Biochemist: The target is PHIKZ126, or possibly one domain of it: MDDTRAELVAAWNVANKPKDNNGRPRDLTVDDVEFIGTDTFLATGTNAKTTMRAKTSSLYFKGEAVIYFNRRSLPEYCLGIKVPGKPTDYTDNLEVAEKLRDVYGIPFIIEEIQPQPITGNTVTIHPYFNNLSWIPTIPVTLEFESS

The starting design is a 94-residue minibinder: MTAEEKLKELAEKRKEILLDDPNVELISEKFYKEGNYLIAVQKFYDKETDATFKSIVEVSKKDVENPLVILEVIKNGDLEVRVELRPKNGIEEL

Structure prediction before any mutation:
């Protein structure tokens, strides 16, 4: 499952079908770009807006594009799962998110998650408001498989 | 160049670009007028990703040389991504 960065770059590549000076395909990559100014923006059919900007370090691209898209719902992506192991196996919710990414393929970008301690037998994953991937007002609280 | 001629030119160019991919098929093409705008809406299906996407070209009769091109990626009947391409402010190759 691709993360949101990869999906938006792919959409731009479909839209633009970029080519090099020899007419051969040269797709934009996630490493070519940064996403800035991501915010909630309710439009027809989408819930978010971001600016995708070519990095100054990009060898082949410059400029920026505005993209309207849907941030993902954490409860929907985490539906029916429990965290493997027990709470003491993890330092904080970030380690839990890494485990869920590895085990279930949930496309977390760890830097988008607010660090929080684990409380009892549950853990909460709460993204930053300006994160690219997730609806920020709808965190998820998950139970561990074991106590 | 008239707005109608510009719209037709861009609509054909968008089809050429998108159909260069052998996994992409044209489903429909429809033309509209809304006030001072002429609009082409083209629907495509990508069999590799099992996704539908729309390419939309809008040309203003008042500003023929500054069209707006929009790509909308549709999955399971829902709009997933909308990308706007502008003549001067898009990402471009160096």

Where do they meet?

Structural biologist: All structures and effects here are computed, not measured. Binder strand 5 pairs with the target backbone at Y68 and N70, and the binder's tail follows target Y60 to E64. Binder helix 1 and the neighboring sheet cover target V14, A15 and K17.

Biochemist: What happens in the first trial, with L79H in strand 5 and E92M in the tail?

Structural biologist: The pair is predicted to be tolerated, leaving the start as the running best. H79 trades target G45, T46 and N70 for E7. M92 reaches target W12, L28 and M52, but binder I91 loses the latter two, suggesting an exchange of hydrophobic packing with no net gain.

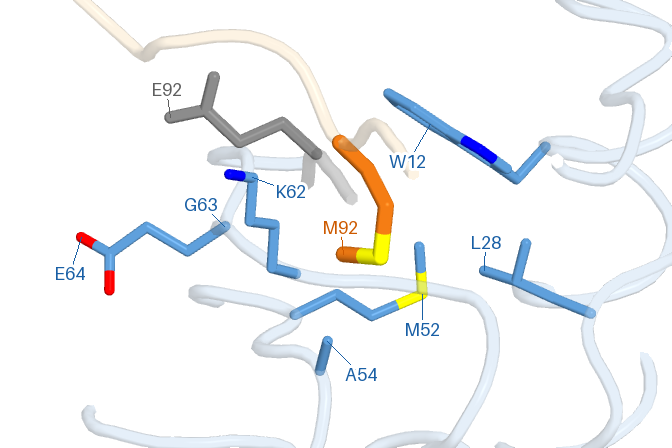
E92M near target W12, L28 and M52, with the old binder overlaid on the new pose (old side chain gray, new orange, target blue). Only one of the repeated predictions is pictured each time, with dashes for its possible hydrogen bonds; the discussion ignores those that don't recur across predictions.

Biochemist: And L79Q with the tail substitution E93Q?

Structural biologist: They are predicted to be harmful. Binder L79 lay against target T46, and E93 formed a salt bridge with target R26. Glutamine is neither hydrophobic nor charged, but the new pose is too uncertain to interpret.

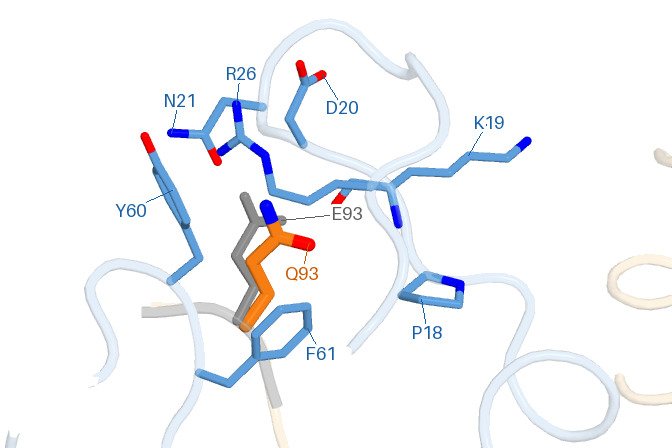
E93Q with target D20 and R26.

Biochemist: What about N89R, in the loop after strand 5?

Structural biologist: It is predicted to be harmless, but is not kept. Asparagine only grazed target E64, and arginine finds no lasting partner.

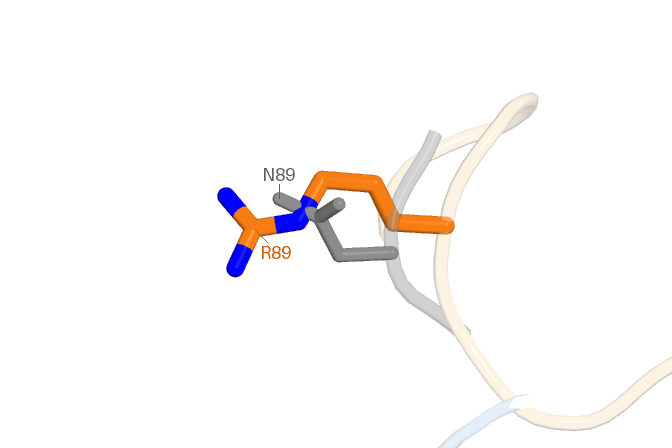
N89R, with no target residue close enough to draw.

Biochemist: How about V83I in strand 5 with L94K at the C-terminus?

Structural biologist: The modelled interface improves, making this the running best. I83 keeps target I67 and exchanges A11 for W12. K94 preserves leucine's packing along target Y60 to K62 and adds hydrogen bonds to the T56 and S58 backbone. Lysine's long stem and terminal amine suit both jobs, though either substitution could be responsible.

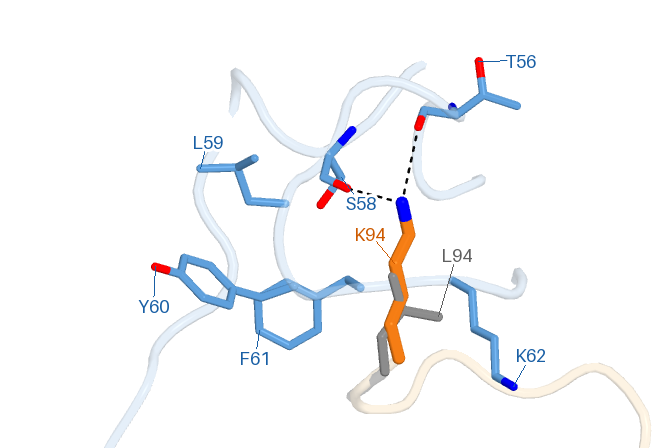
L94K beside target T56, S58 and Y60 to K62.

Biochemist: What if K94R follows?

Structural biologist: Expected affinity is about unchanged, so lysine stays. Arginine adds hydrogen bonds to the target backbone at K55 and F61, perhaps only repaying the cost of shedding water.

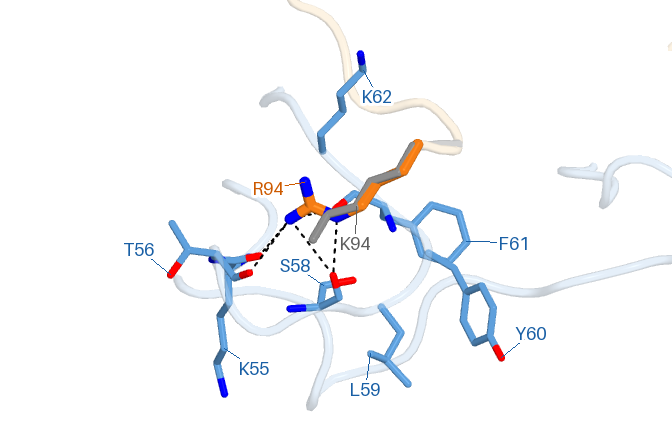
K94R beside target K55, T56, S58 and F61.

Biochemist: And D78K, in strand 5?

Structural biologist: It is predicted to boost binding and is carried forward. Aspartate had no stable contact and lysine merely brushes target N70, while backbone pairing with target E64 shifts from binder N89 and I91 to G90. These contacts don't clearly explain the gain.

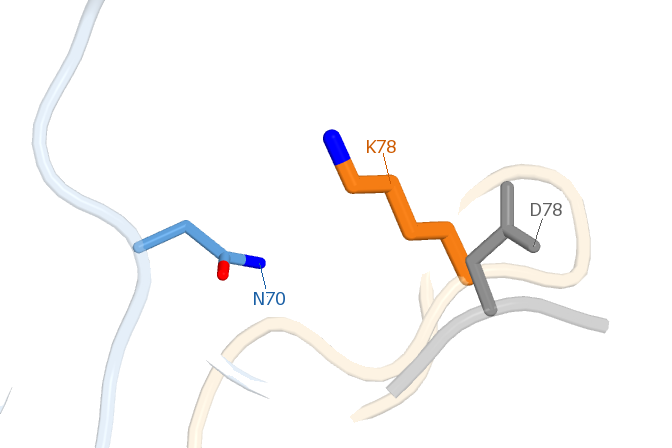
D78K near target N70.

Biochemist: What do V24D in strand 1 and E84I in strand 5 do?

Structural biologist: The modelled interface deteriorates. Yet D24 turns a marginal contact with target K17 into a salt bridge, and I84 rests on target Y68 as glutamate did. The cause is unclear, but a new salt bridge evidently guarantees nothing.

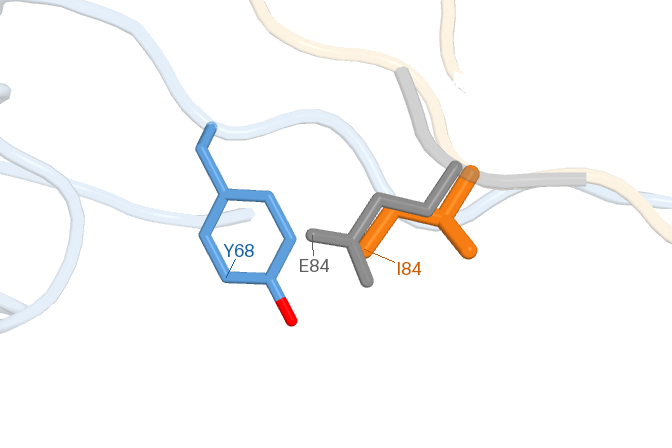
E84I beside target Y68.

Biochemist: Suppose E84W comes with G90H in the tail?

Structural biologist: Together they are predicted to be tolerated, without displacing the running best. W84 still lies on target Y68, though binder R82 loses its packing there. H90 retains the backbone bond to target E64 and adds contact with W12, so gains and losses may cancel.

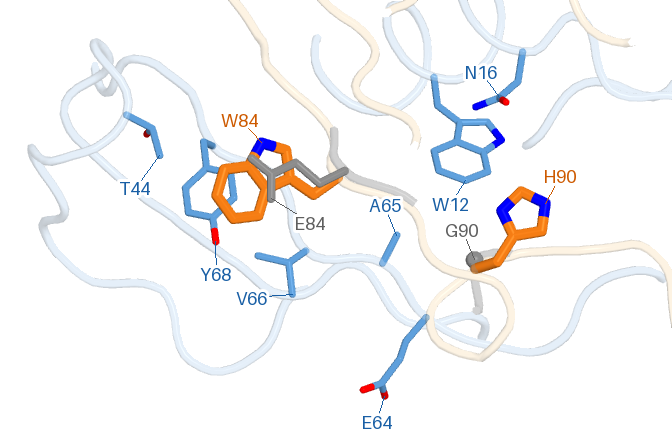
G90H and E84W with target W12, E64 and Y68.

Biochemist: What about R82I alone, in strand 5?

Structural biologist: This is predicted to be severely damaging. Isoleucine keeps arginine's contacts with target T44 and Y68, including the backbone pairing, while the tail's bonds to target E64 rearrange. That hardly explains so large a loss; arginine's charge or reach may matter.

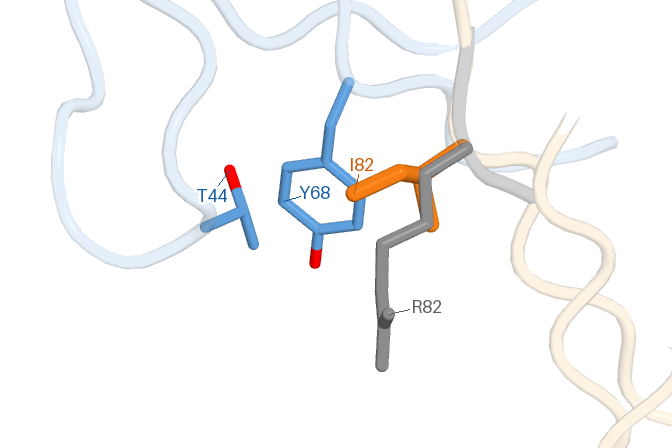
R82I with target T44 and Y68.

Biochemist: And E84D together with K94R?

Structural biologist: They are expected to reduce affinity sharply. R94 makes the same bonds as when it was harmless alone, which implicates E84D. Aspartate, one methylene shorter, apparently cannot reach the ring of target Y68 and only skims V66.

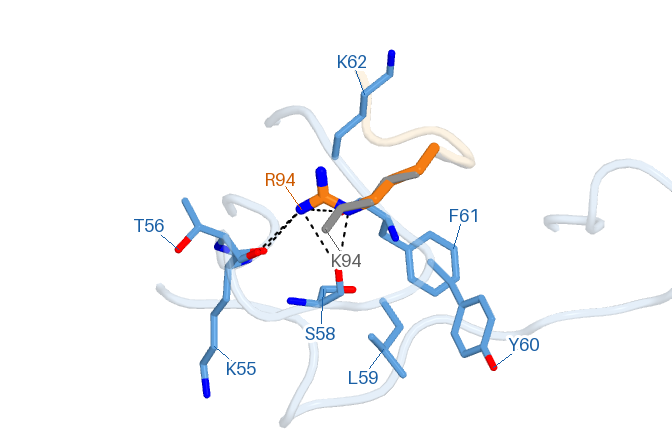
K94R among target K55, T56, S58 and Y60 to K62.

Biochemist: How does E84A fare with K94M?

Structural biologist: The pair is predicted to diminish binding greatly. A84 loses target Y68. M94 lies along target L59 to K62 but lacks the amine that bonded to T56 and S58. Salt bridges to target K17, K19 and R26 also vanish, so the blame cannot be apportioned.

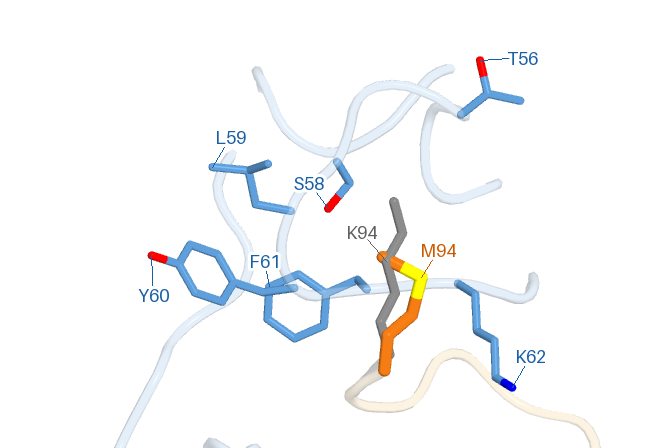
K94M beside target T56, S58 and L59 to K62.

Biochemist: What of L18Q in helix 1, D46A in strand 2 and F53I in strand 3?

Structural biologist: This trial is predicted to be highly advantageous and becomes the running best. Where leucine simply touched target A15 and K17, Q18 hydrogen-bonds to both, plausibly suiting this polar helix end. A46 loses a faint contact with target V14, which I53 covers as phenylalanine did. No substitution can be credited alone.

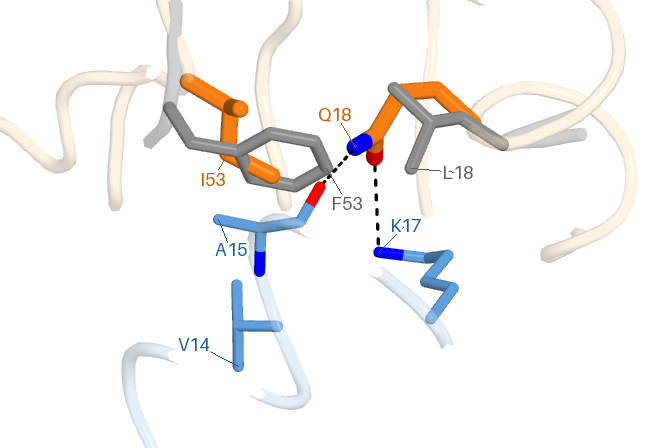
L18Q and F53I with target V14, A15 and K17.

Biochemist: And E84D with its strand neighbor L85R, plus K94I?

Structural biologist: The combination is predicted to be harmful. D84 scarcely reaches target Y68, R85 swaps packing against target W12 for a hydrogen bond to N16, and I94 cannot bond to target T56 and S58. Any of these could contribute.

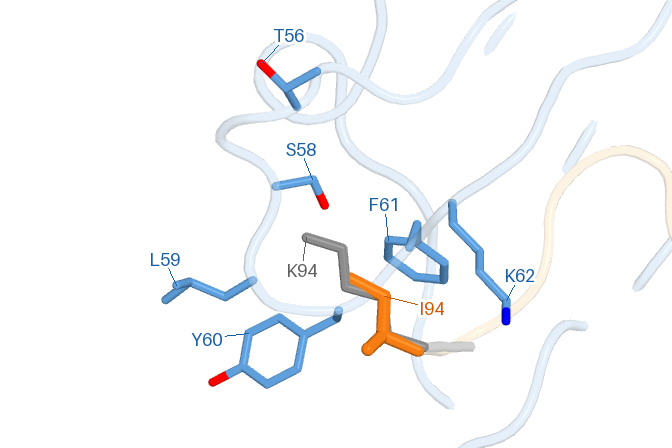
K94I beside target T56, S58 and Y60 to K62.

Biochemist: What happens with R14M in helix 1 and E92Y?

Structural biologist: They are predicted to be harmless, though neither is kept. M14 gives up a hydrogen bond to the backbone of target A15. Y92 loses packing against target K62 but retains the backbone pairing, suggesting that both original side chains are dispensable.

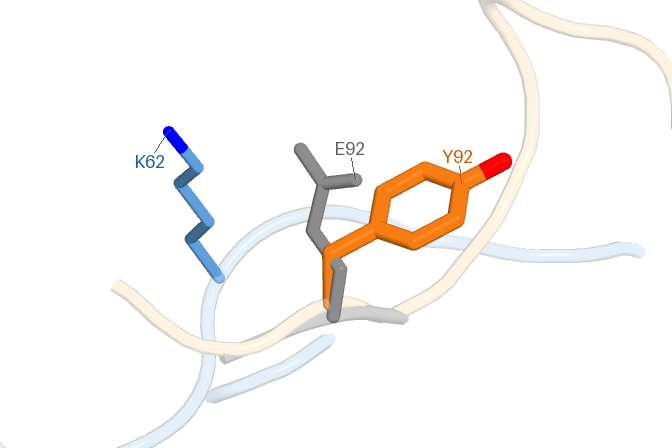
E92Y beside target K62.

Biochemist: How about the reversal A46D, with E80L in strand 5?

Structural biologist: These are expected to enhance affinity, and both join the running best. Unlike alanine, D46 forms a salt bridge with target K17. L80, like glutamate, only grazes target Y68 to N70. Binder T49 and V73 also settle against target V14, so the benefit may be partly indirect.

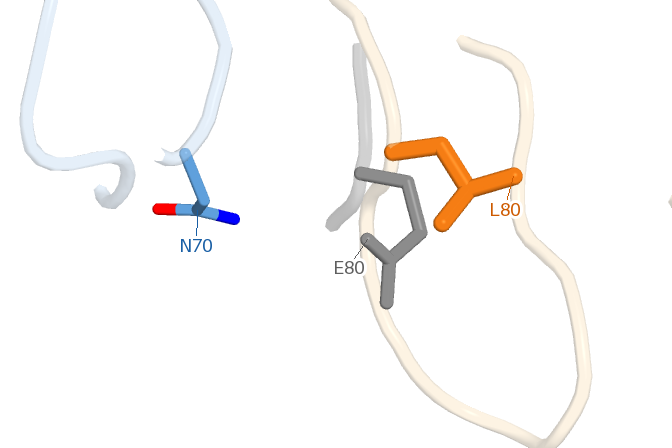
E80L near target N70.

Biochemist: And L71T in strand 4 with V81Y in strand 5?

Structural biologist: Here the modelled interface deteriorates. T71 still meets target A15, while Y81 keeps target A11 but leaves I67 for E7, L8 and F69. Binder D46 loses its salt bridge, and T49 and I53 lose target V14, perhaps because the bulky ring shifts the sheet.

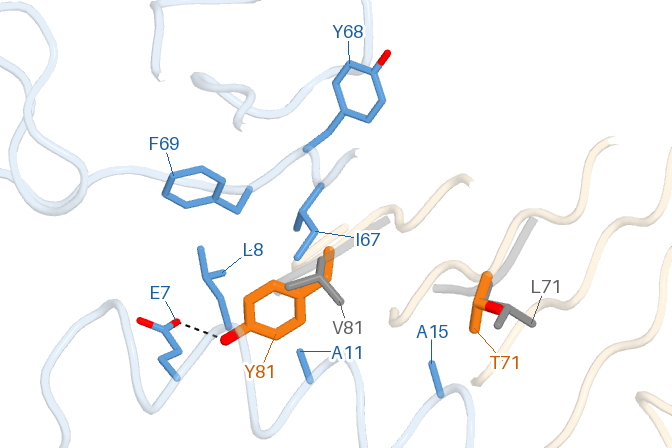
V81Y and L71T with target E7, A11, A15 and F69.

Biochemist: What about Q18W with V81T?

Structural biologist: They are predicted to be very damaging. W18 spreads over target V14, A15 and K17 but forfeits glutamine's hydrogen bond to the A15 backbone. T81 loses target I67 and brings a hydroxyl to a nonpolar patch. Either could be costly.

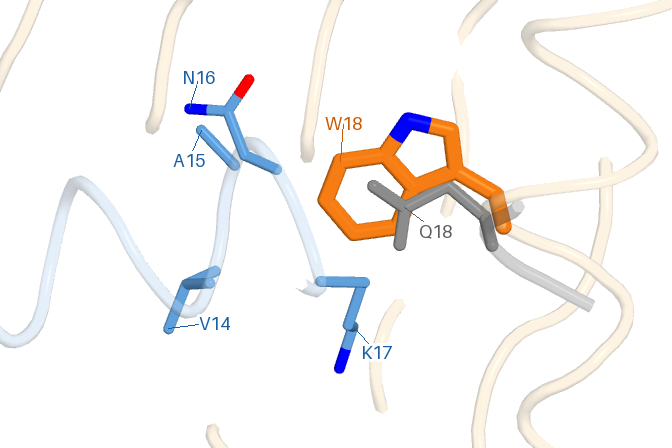
Q18W beside target V14, A15 and K17.

Biochemist: Which design is best overall?

Structural biologist: The one carrying L18Q, F53I, D78K, E80L, V83I and L94K, predicted with a confident pose to bind far better than the start: MTAEEKLKELAEKRKEIQLDDPNVELISEKFYKEGNYLIAVQKFYDKETDATIKSIVEVSKKDVENPLVILEVIKNGKLLVRIELRPKNGIEEK

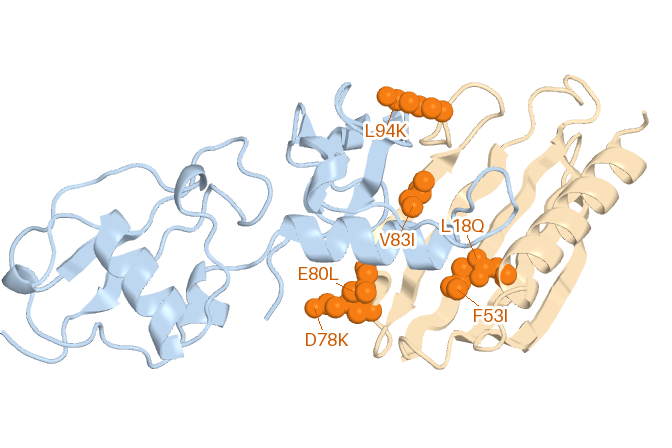
The final complex, with the target pale blue, the binder pale orange and substituted side chains as orange spheres.

Biochemist: So what does this target want from a binder?

Structural biologist: The predictions favor a strand and tail that pair with the target backbone, with aliphatic side chains at binder 81, 83 and 91 covering target A11, W12, L28 and I67. Beside target Y68, they favor arginine at binder 82 and a side chain at 84 long enough to reach the ring.

Around that core, the preferred design is polar: lysine at binder 94, where arginine also serves, bonds to the target backbone, while binder Q18 and D46 engage target A15 and K17. Lysine is also favored over aspartate at binder 78.

The predictions argue against isoleucine at binder 82 and against shortening 84. Less certainly, because those substitutions came with others, they disfavor bulky or polar residues at 81 and purely hydrophobic ones at 94.